The starting design was a 126-residue nanobody set against a largely helical face of a bacterial 4a-hydroxytetrahydrobiopterin dehydratase, which it reached with all three CDR loops. Every structure and binding outcome described here was predicted computationally, not measured.

Target sequence: MSWIEKDGALEREFKFRDFSEAWAFMSRVALLAEAQDHHPEWSNVYNCVSIRLTTHDAGGLTDKDRKLAEAIDAL

Starting nanobody: QVQLVESGGGLVQPGGSLRLSCVASGFDTFTFSLASMGWFRQAPGKEREGLSRIDGQDPSITSYSDSVKGRFTISRDNAKNTVYLQMNSLKPEDTAVYYCARGRSFYLEPDDDPYWGQGTQVTVSS

Folding the sequences together gives this model.
């Protein structure tokens, strides 16, 4: 498992060969997030995508975070 | 938990054909429809090699390794959470265990922890 639980959040870094692969991945993550109505904090630098999942109105982790993480892992 | 199950392997003569199937379980049809998938193989004493990739959102976007291009065709049926590999003009060199897996790489490189299953054996022999 590559997600790290830290400070009430799940965090993971994804590294790709180039920007095109990273962007394709981010585009699918955006669709998952919209479908689940649960959106990540994230950033992208060239071939690296950093994702942080947490549930702000719960003050930490919920099943929404775990569900989105699981779907992202399948991409 | 995502699980991938390959089937359709067997013994076939050179020049013959086989169709492999890969059924994915443990994630919903929408997530599967966004996931790109690939076929890989591992011959005895060799590392796994990537053979083909099919895009999730646009299944017309496919890629193939030089070793199988023109002979193998990848396809998918998202309603059944299934990926296929049609293998034609089989050669003894195609003898291997075949795996489906998550196919993030446009360059047919295996991802970290791509949900490897047990695979299906293909043997091409006279």

Residues are numbered sequentially along each chain, and all substitutions belong to the binder. In CDR1, F30, T31 and L34 lay against target L32 and nearby helical residues, and F27 rested on target A74. CDR2 supplied a salt bridge from D55 to target R28. In CDR3, R102, R104 and Y115 hydrogen-bonded to the target's C-terminal backbone, while F106 and Y107 lay along the stretch from target R17 to A24.

Trial 1 combined G26A, F30E and Y107N and ranked far worse than the start. Binder F30 had covered target L31, L32 and A35, and binder Y107 had met target R17, D18 and E21. The variant could not be placed reliably. A carboxylate probably suited the nonpolar patch poorly, although no substitution was tested separately.

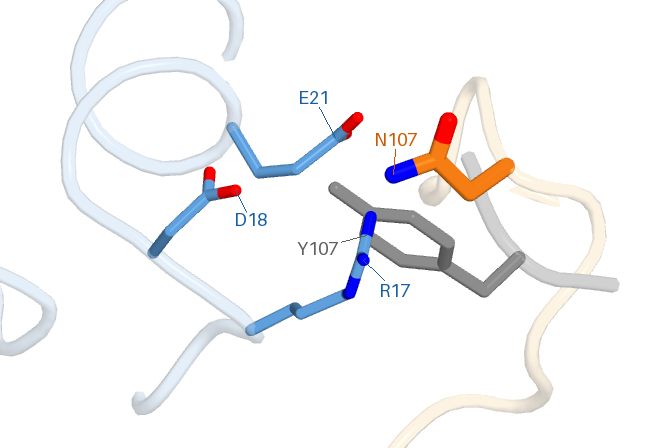
Y107N beside target R17, D18 and E21, with the old side chain gray, the new one orange and target residues blue. Dashes in these pictures mark polar contacts in a single prediction; a bond that most other predictions lack is treated as absent in the text.

Trial 2 introduced Q57L, S105G and E109D and came out far behind in the prediction. The original residues had only grazed target R28 and L31, E21, and R17, respectively. No dependable binding mode emerged, a loss those light contacts did not explain.

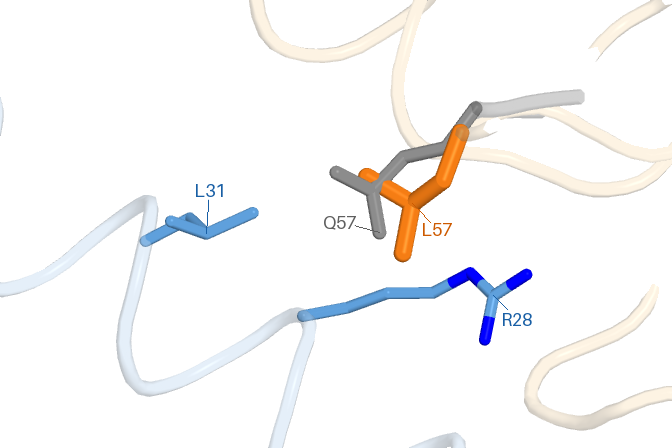
Q57L with target R28 and L31.

In trial 3, S36N, S105G and Y107G together had a positive predicted effect. Binder N36 came just within reach of target R28, and both glycines brushed target E21. The tyrosine's packing and its hydrogen bond to target D18 disappeared, but binder R104 gained contact with target F25. A more flexible CDR3 may have let the arginine settle differently. This variant became the current lead.

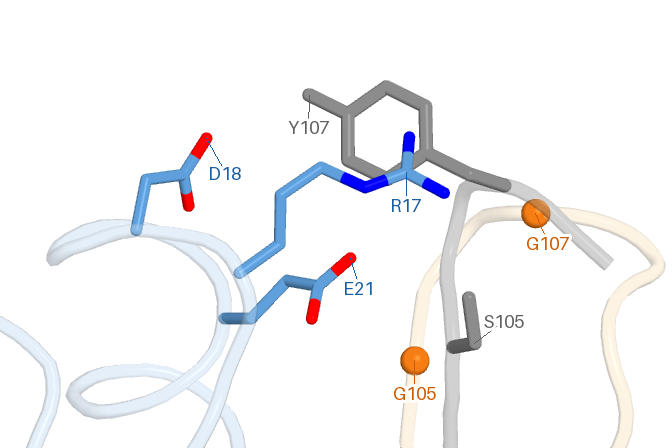
Y107G and S105G near target R17, D18 and E21.

Trial 4, with F27M, T31D and L34I, was expected to give a much weaker binder than the current lead. The three CDR1 residues had collectively covered target L31, L32, A71 and A74, and the variant had no reliable placement. Aspartate between a leucine and an alanine was a plausible cause, since burying an unpaired charge is costly.

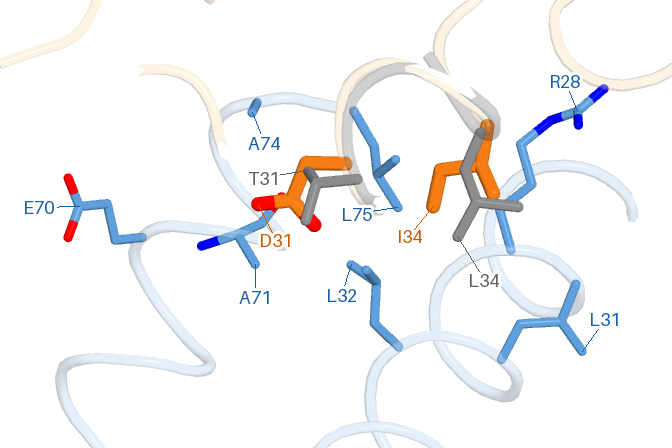
L34I and T31D, overlaid on the earlier pose, near target L31, L32 and A71.

Trial 5 made R104L, F106L and E109D and ranked far worse. In the current lead, binder R104 lay against target F14, F16, F25 and L75, binder F106 covered target S20, E21 and A24, and binder E109 paired with target R17. With all three shortened, the modelled complex became too uncertain to show which loss mattered.

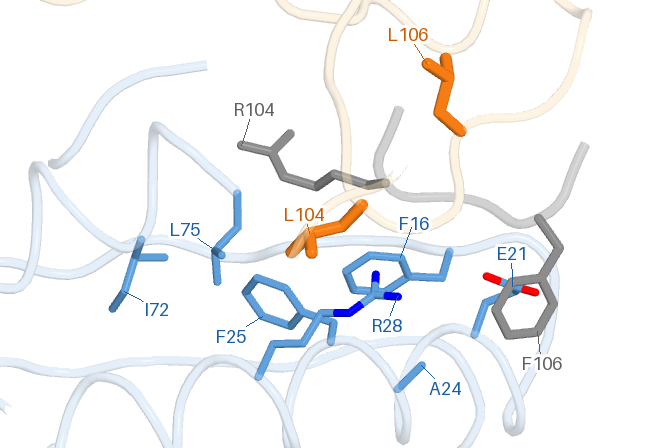
R104L and F106L among target F16, E21, A24, F25 and L75.

For trial 6, comprising A35F, R104T and Y115V, the predicted effect was strongly negative. Binder A35 and Y115 had only skimmed the target's C-terminal region, whereas binder R104 had hydrogen-bonded to the backbone of target D73 and L75. No trustworthy pose was obtained. Threonine probably lacked the necessary reach, and phenylalanine may have added crowding.

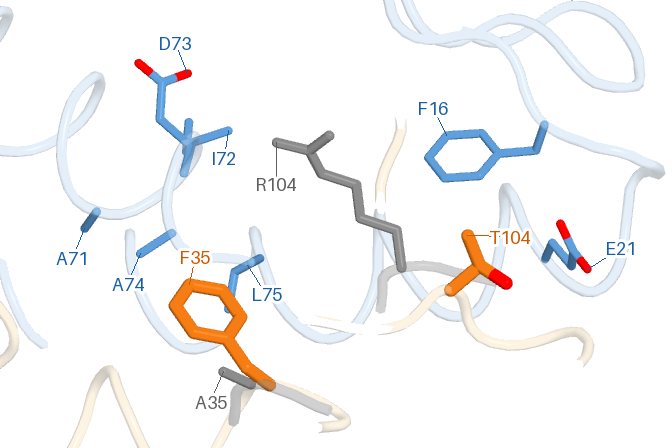
R104T and A35F, overlaid on the earlier pose, near target F16, D73, A74 and L75.

Trial 7 brought together F30H, F106P and E109D and came out far behind in the prediction, without a well-defined complex. Binder F106 had used its backbone to hydrogen-bond with target E21, an arrangement that proline, rigid and lacking an amide hydrogen, could have disrupted. Histidine also offered a more polar ring to target L31 and L32.

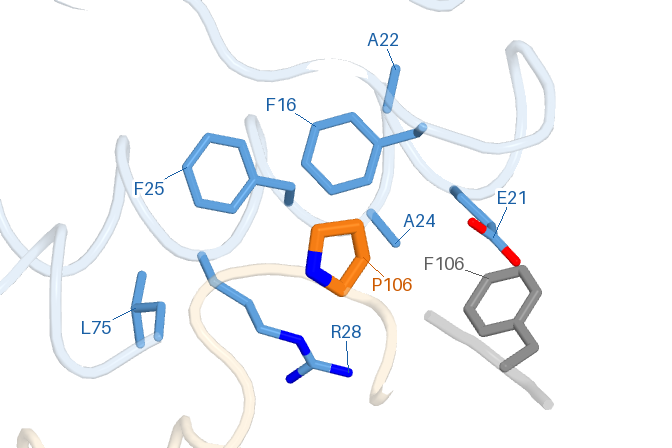
F106P, overlaid on the earlier pose, near target E21, A24 and F25.

Trial 8 tested R104L alone, and the variant ranked far worse. This one substitution left the binder without a reliable pose. Arginine had combined packing against the target's phenylalanines with hydrogen bonds to the backbone of target D73 and L75. Leucine's shorter side chain cannot form such bonds. Arginine's reach and polar tip therefore seemed to outweigh any repulsion from nearby target R12.

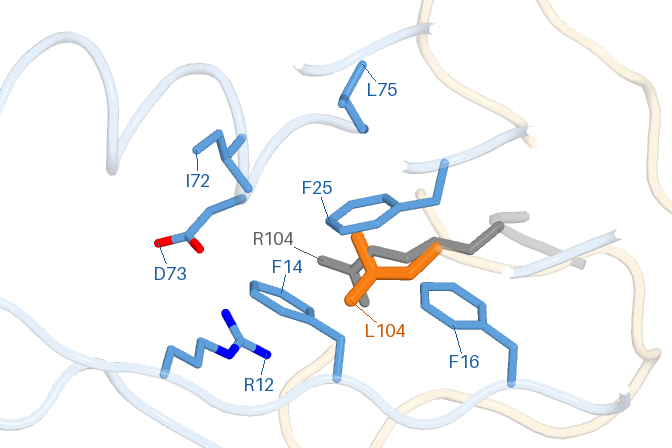
R104L with target R12, F14, F16, F25, D73 and L75.

Trial 9 tested F27I alone, and the variant ranked better. Isoleucine rested on target A74 as phenylalanine had, while the salt bridge from binder E109 to target R17 was lost. The contacts did not explain the gain, though a smaller aliphatic group may have fitted this spot more comfortably. F27I was carried forward.

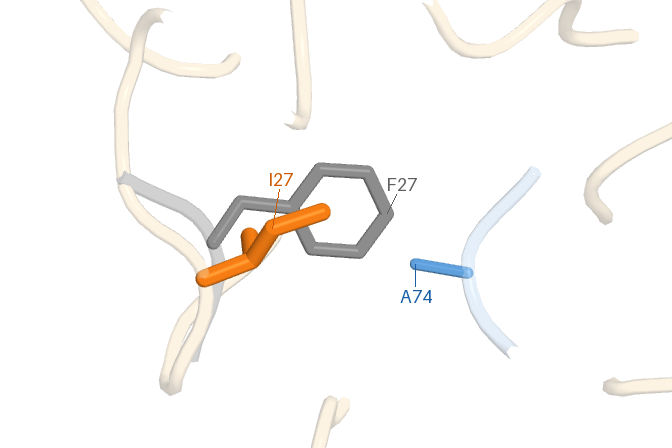
F27I beside target A74.

Trial 10 applied G103I, G107Y and Y115L and came out far ahead in the prediction. The restored binder Y107 lay against target R17, and binder E109 regained its salt bridge to that arginine. Binder R104 added a hydrogen bond to the backbone of target I72 while losing contact with target F25. Neither binder I103 nor L115 touched the target consistently, so any contribution from them was presumably indirect, perhaps through loop shape. Their effects could not be separated from the tyrosine's, and all three entered the current lead.

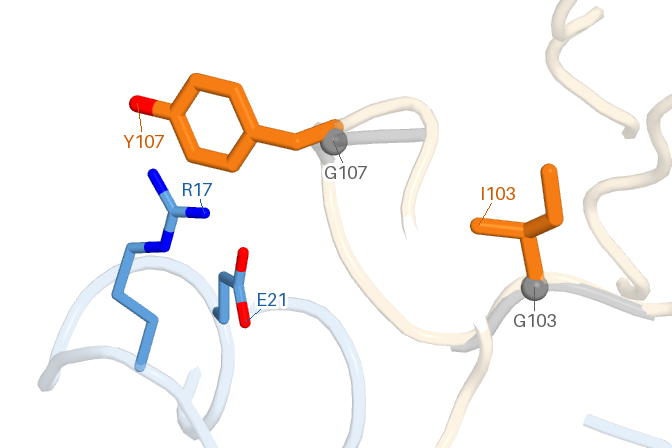
G107Y and G103I, shown with target R17 and E21.

In trial 11, I27F, T31Q and F106L gave what was expected to be a much weaker binder. Binder Q31 only grazed target L32 and A71, where threonine had packed. Binder L106 kept its contacts with target S20 and E21 but no longer reached A24. New contacts from binder Y107 to target D18 and E21 did not compensate. Poorer packing and the reversal of the favorable F27I may both have contributed.

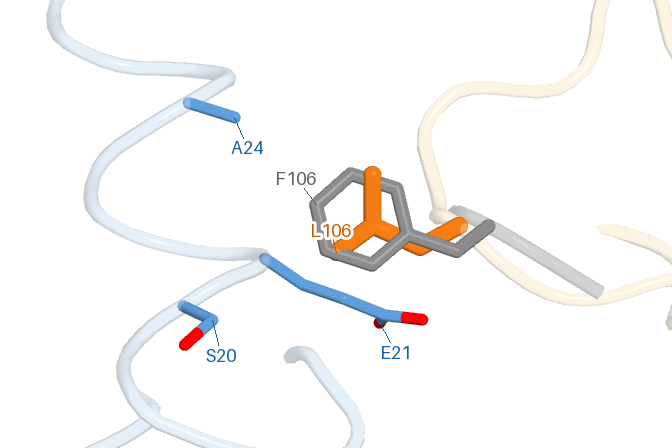
F106L against target S20, E21 and A24.

Trial 12 combined T31Y, R102W and F106L and ranked far worse, with no credible placement. Binder R102 had hydrogen-bonded to the backbone of target D73 and lain against target A74 and L75. Large rings there and at binder position 31, facing target L32 and A71, may have been too bulky.

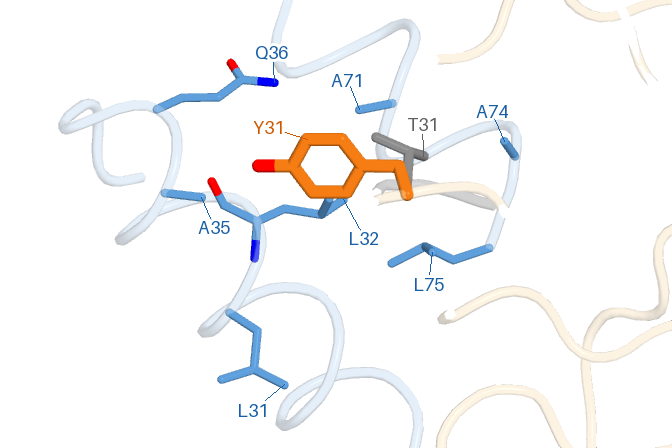
T31Y, overlaid on the earlier pose, near target L32, A35 and A71.

The substitutions of trial 13, L34D, R104K and F106T, had a strongly negative predicted effect. Binder L34 had covered target L31 and L32, an unlikely home for aspartate. Lysine preserved the charge of binder R104 but lacked the branched tip that can donate hydrogen bonds in several directions. The pose was uncertain, and lysine's own share of the loss remained unknown.

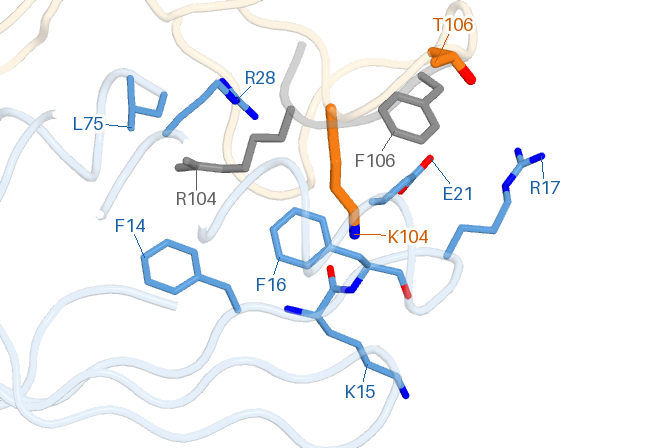
R104K and F106T, overlaid on the earlier pose, near target F14, F16, E21 and L75.

Trial 14 made only Y107H and ranked about level with the current lead. Histidine kept the packing against target R17 and added a hydrogen bond to it, while binder R104 lost its bond to the backbone of target L75. Either ring appeared acceptable here, and tyrosine was retained.

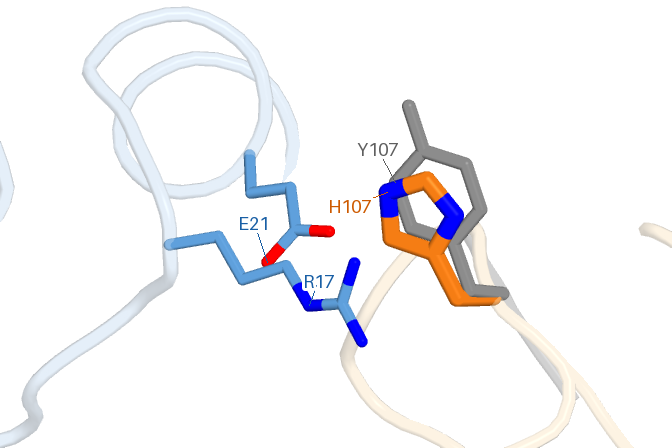
Y107H with target R17 and E21.

Trial 15 introduced R104L, Y107D and E109D and fell far behind in the prediction. Although the aspartates replaced two partners of the positively charged target R17, no convincing complex formed in the model. R104L, already damaging alone in an earlier lead, could have sufficed to explain the result.

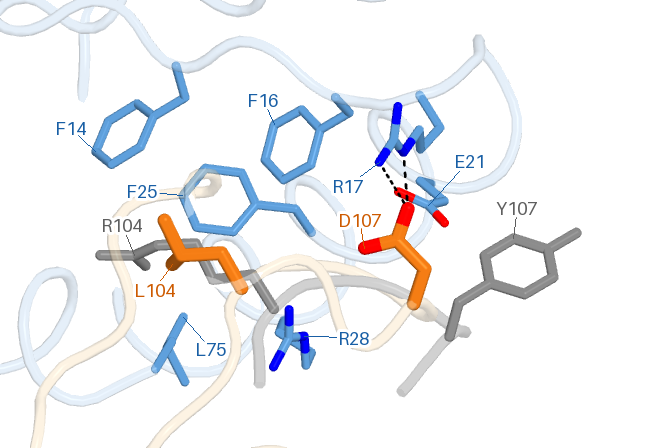
R104L and Y107D among target F14, F16, R17, E21 and L75.

With N36D, G105K and F106K, trial 16 was expected to yield a far weaker binder. Binder N36 and G105 had lightly touched target R28 and E21, so the new charges looked complementary, yet the variant could not be positioned reliably. Losing the ring that covered target S20, E21 and A24 was one possible reason.

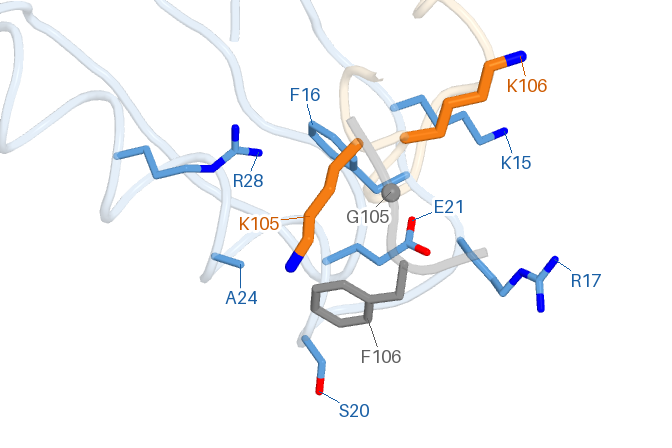
F106K and G105K, overlaid on the earlier pose, near target S20, E21 and A24.

Trial 17 combined Q57L, G105R and Y107E and ranked worse. Binder L57 settled against target R28 and L31, binder R105 and D55 formed salt bridges with target E21 and R28, respectively, and binder L34 and R102 gained contacts with target L75. However, binder E107 scarcely reached target R17, and binder R104 lost hydrogen bonds to target R28 and I72. The additions apparently did not offset these losses, and the current lead stood.

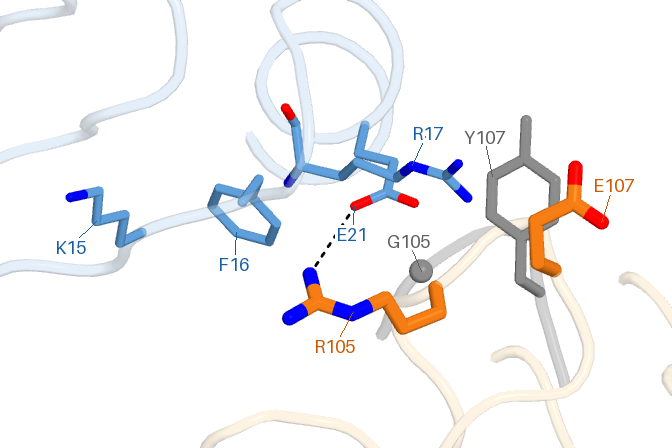
G105R and Y107E near target R17 and E21.

The best design overall came from trial 10 and ranked far better than the start. It carried F27I, S36N, G103I, S105G and Y115L, with tyrosine back at position 107, and its interface was predicted with confidence.

Final nanobody: QVQLVESGGGLVQPGGSLRLSCVASGIDTFTFSLANMGWFRQAPGKEREGLSRIDGQDPSITSYSDSVKGRFTISRDNAKNTVYLQMNSLKPEDTAVYYCARIRGFYLEPDDDPLWGQGTQVTVSS

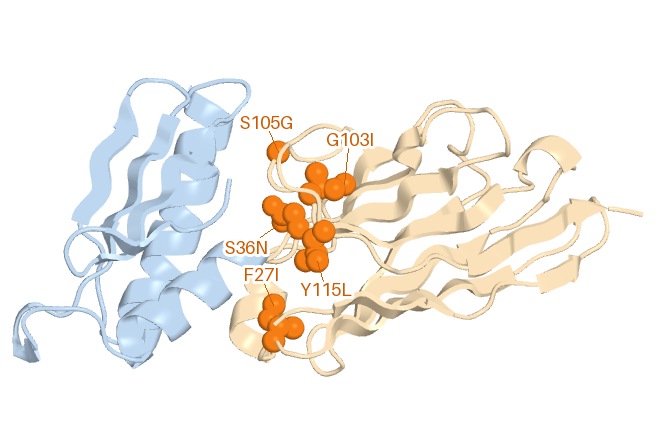
The final complex, with the target pale blue, the binder pale orange and side chains that differ from the start as orange spheres.

Taken together, the predictions favored a binder built around R104, which lay against target F14, F16 and L75 and hydrogen-bonded to the C-terminal backbone alongside binder R102. In CDR1 they favored isoleucine over phenylalanine at position 27, with hydrophobic F30 and L34 and compact T31 on the patch around target L32. In CDR3 the preferred arrangement placed F106 over target S20, E21 and A24, tyrosine or histidine at position 107 against target R17, and acidic E109 and D113 opposite target R17 and R12. Support for most of these choices came from modelled contacts or combined substitutions, and an earlier lead had tolerated glycine at position 107.

The predictions argued most clearly against replacing binder R104. Less directly, they disfavored replacing binder F106, putting acidic groups on the nonpolar face of CDR1, enlarging binder T31, and adding peripheral contacts at the expense of the hydrogen bonds made by binder R104.